The target is a putative transcriptional regulator from Owenweeksia hongkongensis, possibly a single domain of the full protein.

Target sequence: MKDNSLLKGALSTLILKLLADNGQMYGYEIIQKIKEASADQMQITEGALYPALHKMEQNGLLKSELRPVSGRTRKYYSLSPKGQKATQSKLDQLQEFLSSIQMIIQPKAN

The starting design is a minibinder of 83 residues: SEKERAAEFLDRLGDLFRREIEKEPDPKMRVILDLAANQFAFAADAGEVPKEAFERIINDELERAEDKEGFAEIARRVLEEAQ

The predicted pose of the binder on its target:
Amino acid sequence: MKDNSLLKGALSTLILKLLADNGQMYGYEIIQKIKEASADQMQITEGALYPALHKMEQNGLLKSELRPVSGRTRKYYSLSPKGQKATQSKLDQLQEFLSSIQMIIQPKAN
Amino acid sequence: SEKERAAEFLDRLGDLFRREIEKEPDPKMRVILDLAANQFAFAADAGEVPKEAFERIINDELERAEDKEGFAEIARRVLEEAQ
């Protein structure tokens, strides 16, 4: 899947899911986890990730903090209370959308 | 090694952009600086080549920035200080 436009539509929901499952993460870990979980079928660039994380924090879904990691400073993200409450609803919405798309593009049965 | 020096340089660029956030009064510019800082930290972890990472990140954020000249001046100062 090389077309990032489809991934952008789901990106915020995937981030919510990852943070719900893994707790606090920084951007490199998020990208690596998406690659791992999708068996390298999904690749997200940092240029797409960080604006999405910023927007989600601006909307109150995430919170962040700077932390030292082996002498280096990294910004870590976690779900806010609002983000925690939103995660299941967003996952349900994504699943409904994917199911609807699958019904449309599925080959017709004979 | 050269890979370690490259990663340290990229990480230093990230840290210098974060210091610019503290001085920046414009909230829109602070967002641009934060995005740049995080992407340089990413580039350090990913083992990217400094020249390529710098050009990519600066161009991406320059395109996004409302005050392009202001961002370009900050980026020039950061690069100069990092060297």

The target's site combines a largely aromatic patch around Tyr28 and Tyr50, an acidic Glu46, and strands carrying the basic Arg72, Arg74 and Lys75. The binder covers it mainly with helix 2, flanked by helices 1 and 3. All structures and effects described here are predictions from modelling, untested by experiment.

Each mutant is made from the baseline, the best design so far, and compared with it. Replacements always refer to the binder.

## Mutant 1

R18H/Q39N/D45Q gives a large predicted loss. In the baseline, Arg18 rests against target Leu66 and Thr73, Gln39 against target Glu46 and Tyr50, and Asp45 forms salt bridges with target Arg72 and Arg74. The mutant cannot be placed reliably, so its contacts are unknown. Shorter side chains and lost charges could both contribute. The starting design remains the baseline.

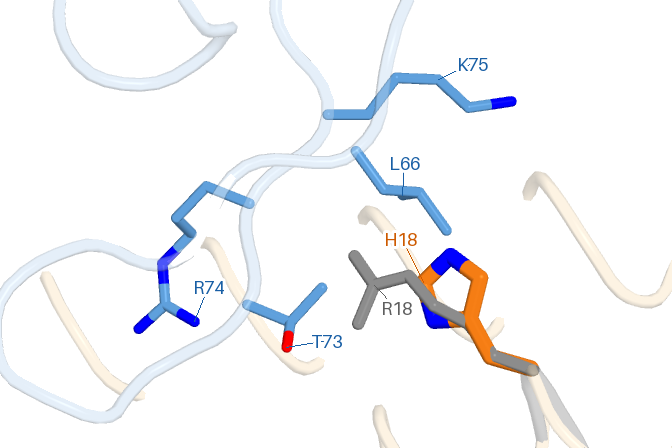
R18H laid onto the baseline pose near target Leu66, Thr73, Arg74 and Lys75, with the old side chain gray, the new one orange and target residues blue. Dashes in these pictures mark polar contacts in a single prediction; the text goes by what most predictions agree on, which may be fewer bonds.

## Mutant 2

D15Q/Q39I/R64K is predicted to bind far worse. Asp15 only grazes target Thr73, but Gln39 lies against target Glu46 and Tyr50, and Arg64 against target Pro51. No dependable binding geometry emerges. A branched, nonpolar isoleucine may be a poor neighbor for Glu46, though it is not tested alone.

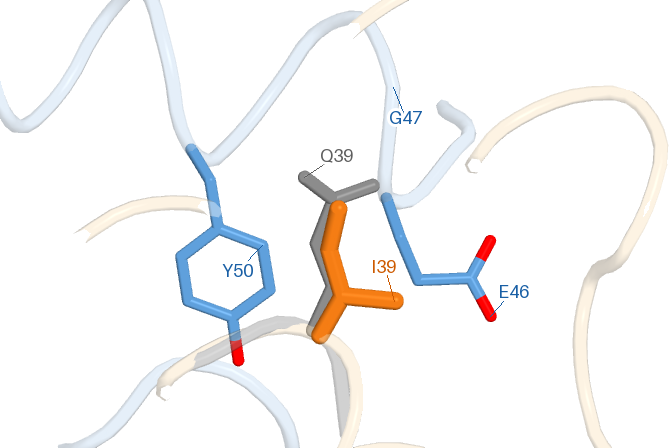
Q39I beside target Glu46, Gly47 and Tyr50.

## Mutant 3

Q39R brings a predicted gain. This helix 2 residue keeps its packing against target Glu46 and Tyr50 and adds a salt bridge to Glu46. Arginine offers both a long stem for packing and a positive tip for the carboxylate, which probably explains the improvement. This mutant becomes the baseline.

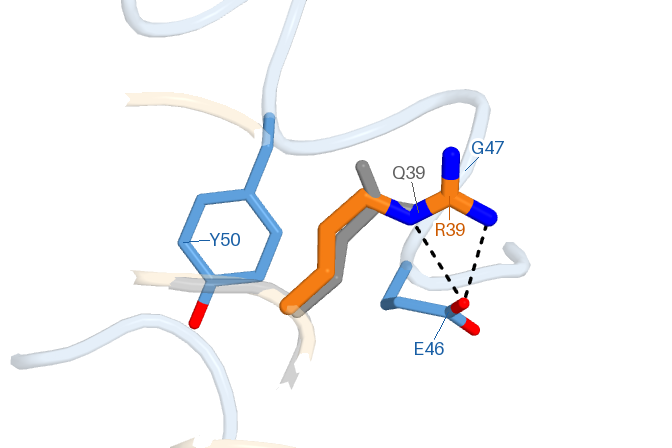
Q39R beside target Glu46, Gly47 and Tyr50.

## Mutant 4

With R18N/R39L/A44L, the predicted loss is large. Leucine cannot keep Arg39's salt bridge to target Glu46, asparagine has less reach toward target Leu66 and Thr73, and Leu44 adds bulk near target Arg72 and Arg74. These are only possible causes, since the mutant's placement is uncertain. The baseline stands.

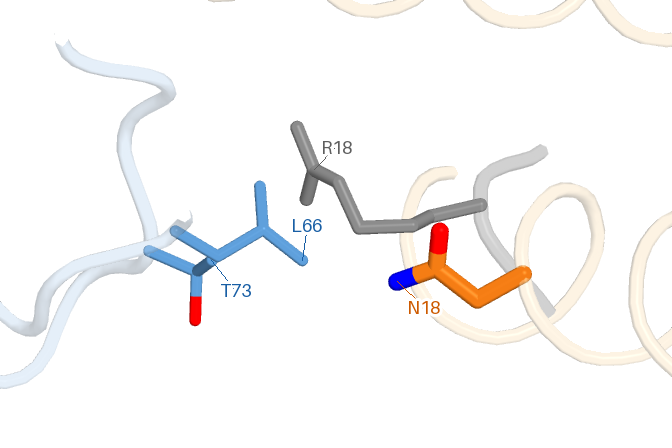
R18N laid onto the baseline pose near target Leu66 and Thr73.

## Mutant 5

R19E leaves predicted binding essentially unchanged. Neither side chain at this helix 1 position makes lasting contact with the target, which likely explains why even a charge reversal is tolerated. The replacement is not kept.

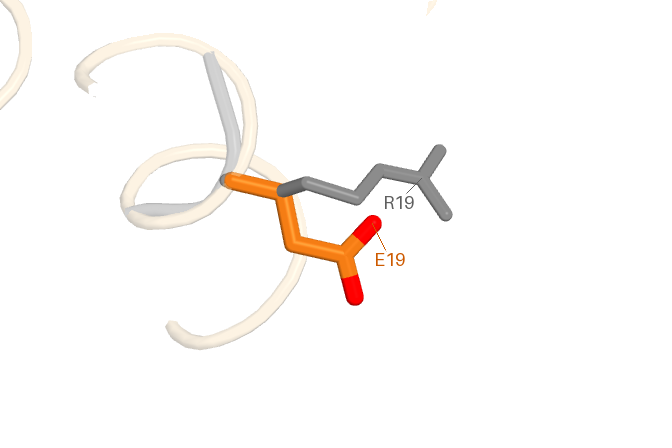
R19E, with no target residue close enough to draw.

## Mutant 6

L16I/L35S/E80R is predicted to bind worse. Leu35 on helix 2 packs against target Tyr50 and Pro51, whereas the small, polar serine only brushes Tyr50. Binder Arg64 also leaves Pro51, while Phe42 picks up target Gly27. Reduced hydrophobic packing is the likeliest cause, although positions 16 and 80, both off the interface, could affect the fold.

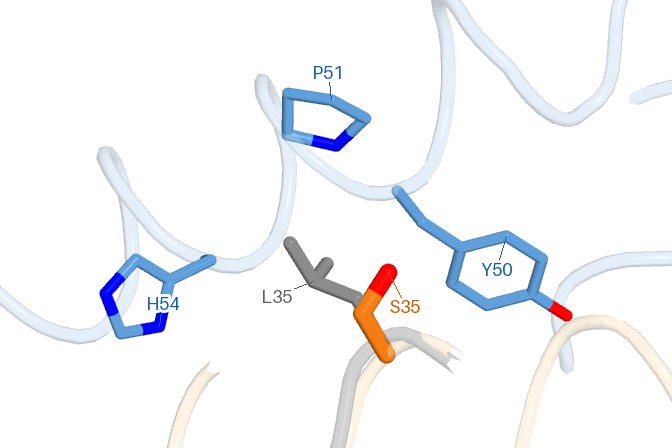
L35S near target Tyr50, Pro51 and His54.

## Mutant 7

A41N/A44K/D45E produces a large predicted loss. Asn41 still lies against target Arg74, and Glu45 retains the salt bridge to it while adding packing on target Tyr26. Lys44, however, puts a positive charge beside that same arginine. Repulsion and crowding from three larger side chains may outweigh a new salt bridge between binder Asp11 and target Arg72.

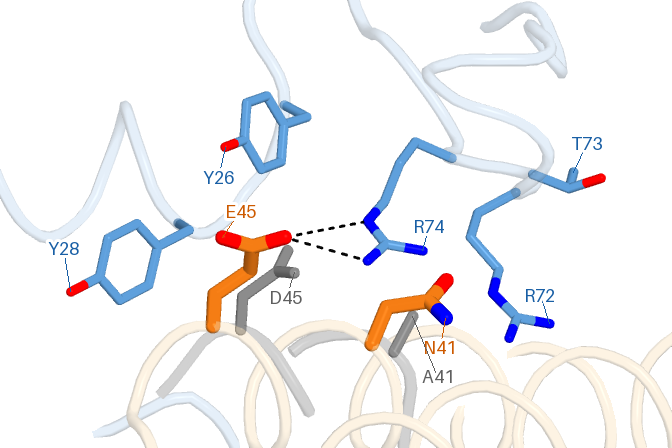
D45E and A41N near target Tyr26, Tyr28, Arg72, Thr73 and Arg74.

## Mutant 8

For D11E/V31D/N38M, the result is a predicted loss. Glu11 adds a salt bridge to target Arg72, Asp31 adds hydrogen bonds to target His54 and Gln58, and Met38 extends its packing to target Tyr77. Binder Arg18, meanwhile, loses target Leu66. The contacts do not readily explain the outcome, though partly burying a charge in place of valine may be costly.

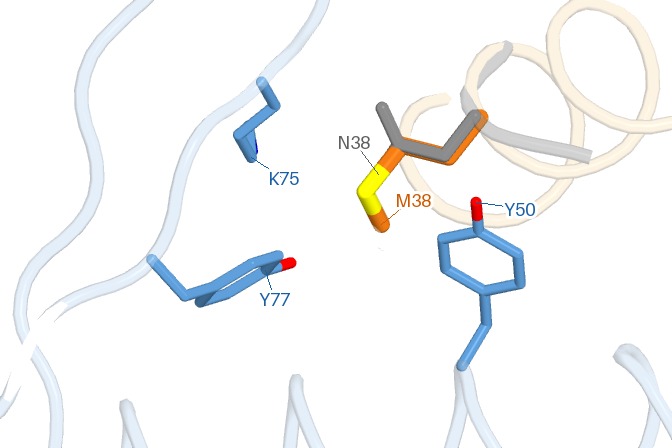
N38M beside target Tyr50, Lys75 and Tyr77.

## Mutant 9

N59G is neutral for predicted binding. This helix 3 position has no persistent target contact as either asparagine or glycine, so removing the side chain takes nothing obvious from the interface. The baseline still carries only Q39R.

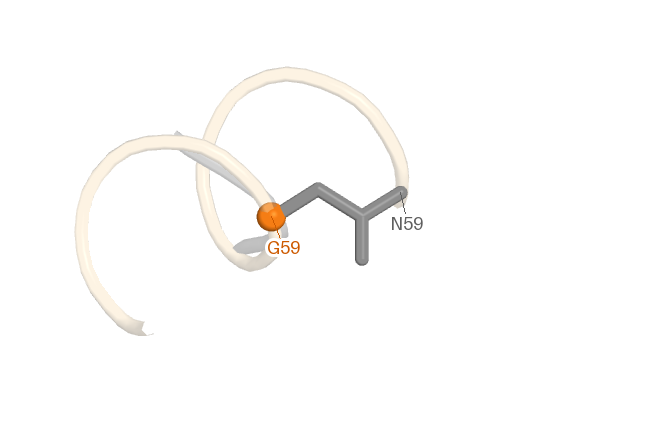
N59G, with no target residue near enough to show.

## Mutant 10

D15S/R18V/D34E is predicted to bind much worse. Valine loses the contacts Arg18 makes with target Leu66 and Thr73, and Ser15 gives up a marginal touch on Thr73. Glu34 keeps the salt bridge to target Lys75, but its longer side chain approaches the like-charged target Glu57. Lost packing and new repulsion may both matter.

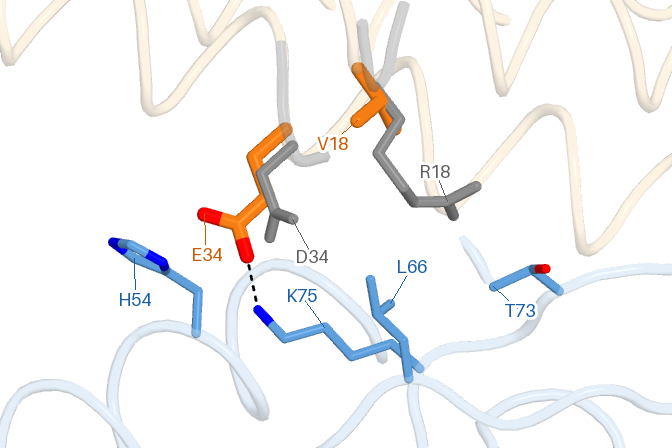
D34E and R18V near target His54, Leu66, Thr73 and Lys75.

## Mutant 11

K3P/I57V/N59G yields a predicted gain. None of the new residues touches the target steadily, and Val57 drops isoleucine's faint contact with target Glu46. Binder Glu48 no longer sits close to Glu46, which may ease repulsion, though the same separation occurs in mutant 8 without a net benefit. Since N59G alone is neutral, the gain presumably involves K3P or I57V, perhaps through a subtle structural adjustment. All three join Q39R in the new baseline.

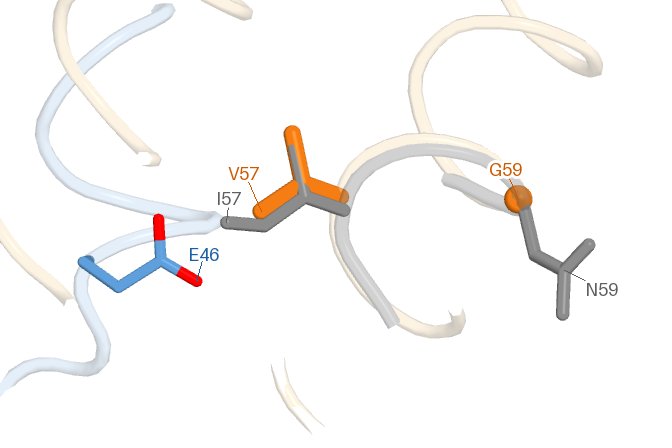
I57V and N59G, shown with target Glu46.

## Mutant 12

R18Q leads to a predicted loss. Arginine on helix 1 spans target Leu66 and Thr73, while glutamine holds only Leu66. This single replacement suggests that arginine's reach matters, in keeping with the losses in mutants containing histidine, asparagine or valine here. Arg18 stays.

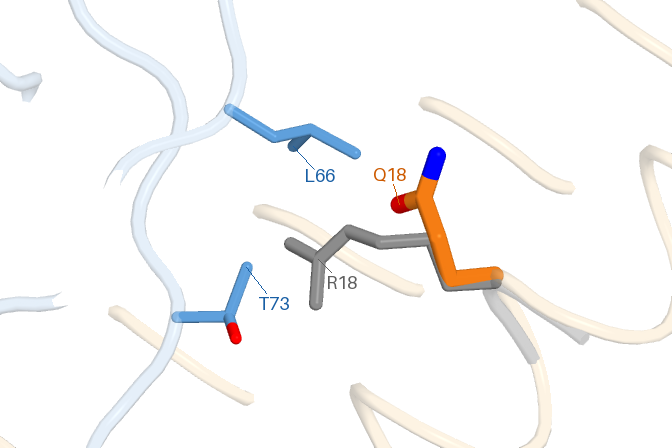
R18Q beside target Leu66 and Thr73.

## Mutant 13

E8L/L35K/A41D is predicted to bind worse. Asp41 gains a salt bridge to target Arg74, but Lys35 scarcely reaches target Tyr50, and Leu8 loses a glancing contact with target Arg72. Binder Arg64 also leaves target Pro51, and Asp60 approaches the like-charged target Glu46. As with serine, a polar residue at position 35 seems a poor substitute for leucine against an aromatic ring.

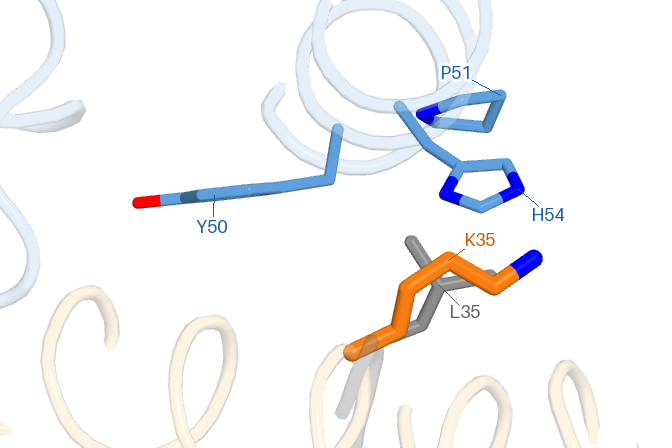
L35K near target Tyr50, Pro51 and His54.

## Mutant 14

A46W results in a predicted loss. Alanine at the end of helix 2 hardly meets target Tyr28, whereas tryptophan packs against target Tyr28, Ile31 and Gln32. The added contacts do not explain the result. The large ring may fit only with some strain, so Ala46 is retained.

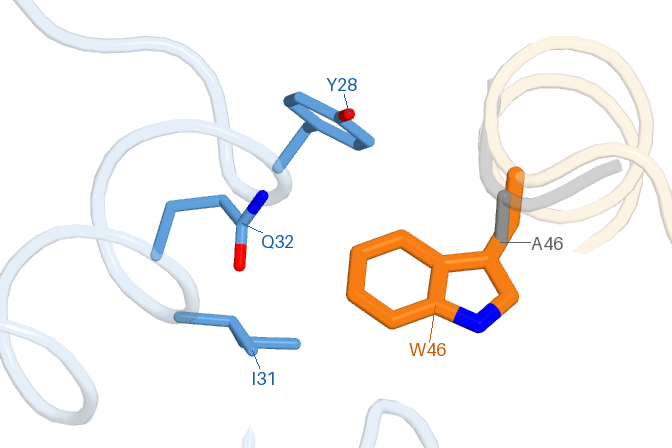
A46W beside target Tyr28, Ile31 and Gln32.

## Mutant 15

N38F/A41E/A46Q is predicted to bind worse than the baseline. Phe38 gives up target Lys75 and reaches target Gly27, Glu46, Leu49 and Leu53 alongside Tyr50. Glu41 hydrogen-bonds to the Lys75 backbone, and Gln46 rests on target Tyr28. However, binder Arg39 and Phe42 both lose Tyr50, which Asp34 now engages, and Val31 loses target His54. The bulky phenylalanine may be displacing packing that already works.

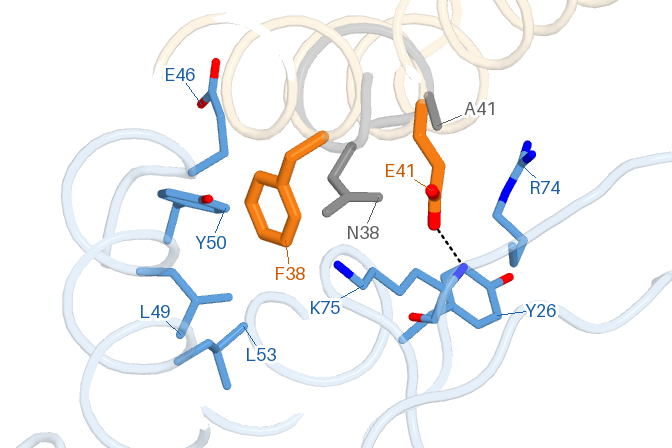
N38F and A41E among target Tyr26, Glu46, Leu49, Tyr50, Leu53, Arg74 and Lys75.

## Mutant 16

N38E makes little difference to predicted binding. Glutamate packs against target Tyr50 and Lys75 as asparagine does, without forming a salt bridge. Binder Arg18 gains a hydrogen bond to the target Thr73 backbone but also nears the positive target Arg74, and these effects may cancel. Asn38 is kept.

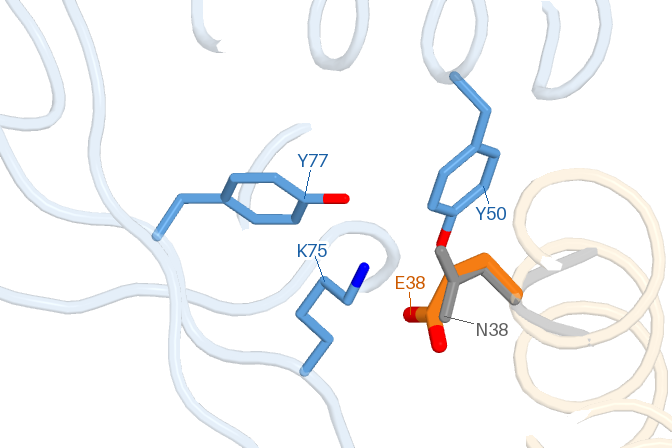
N38E beside target Tyr50, Lys75 and Tyr77.

## Mutant 17

A7Y/D11W/D15L causes a large predicted loss. In the baseline, Asp11 packs on target Arg72 and pairs with Arg74, while Ala7 and Asp15 skim target Arg72 and Thr73, respectively. The mutant has no trustworthy bound arrangement. Trading two acids and an alanine for bulky, uncharged residues plausibly suits this basic strand poorly.

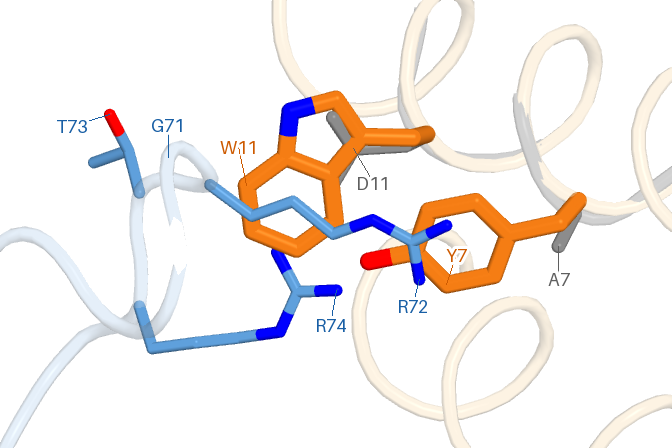
D11W and A7Y laid onto the baseline pose near target Gly71, Arg72, Thr73 and Arg74.

## Mutant 18

A44N is predicted to bind worse. Alanine sits just within reach of target Arg72 and Arg74, and asparagine forms a hydrogen bond to Arg72. That bond does not account for the loss. The position may favor a small side chain, and asparagine is also less suited to a helix. The baseline is unchanged.

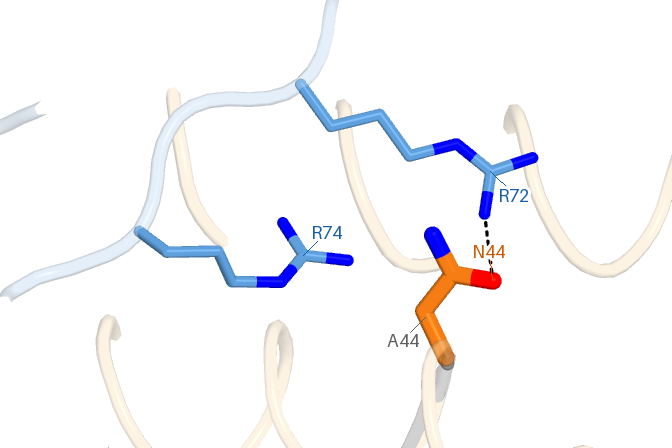
A44N beside target Arg72 and Arg74.

## The resulting design

The best design is mutant 11, which carries K3P/Q39R/I57V/N59G relative to the start. It is predicted to bind far better than the starting design, and its interface is modelled with confidence.

Final sequence: SEPERAAEFLDRLGDLFRREIEKEPDPKMRVILDLAANRFAFAADAGEVPKEAFERVIGDELERAEDKEGFAEIARRVLEEAQ

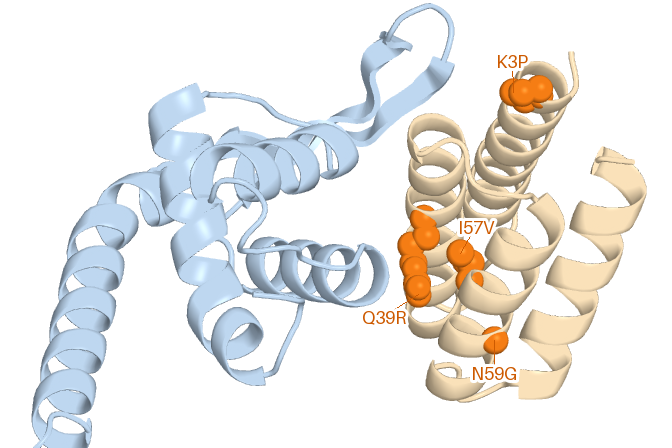
The final complex, with the target pale blue, the binder pale orange and side chains that differ from the start as orange spheres.

## What the target wants

The predictions favor a hydrophobic center on binder helix 2. Phe42 lies against target Tyr28, Ile31, Glu46 and Tyr50, Leu35 against Tyr50, and Val31 against His54. Position 38, beside target Tyr50 and Lys75, accepts a polar asparagine or glutamate.

Around this center, the modelled interface favors complementary charges. Binder Arg39 and Arg56 pair with target Glu46, and Arg39 is the one replacement shown to help on its own. Binder Asp11 and Asp45 pair with target Arg74, and Asp34 with Lys75. Long arginines cover the edges, Arg18 on target Leu66 and Thr73, and Arg64 on Pro51.

The predictions argue against shortening Arg18 or enlarging Ala44 or Ala46. With less certainty, because the replacements come in groups, they also disfavor polar residues at 35, nonpolar ones at 39, larger ones at 41, and bulky uncharged residues facing the basic strand. An extra contact is not enough for a predicted gain: the clearest success adds a matching charge while preserving the packing already there.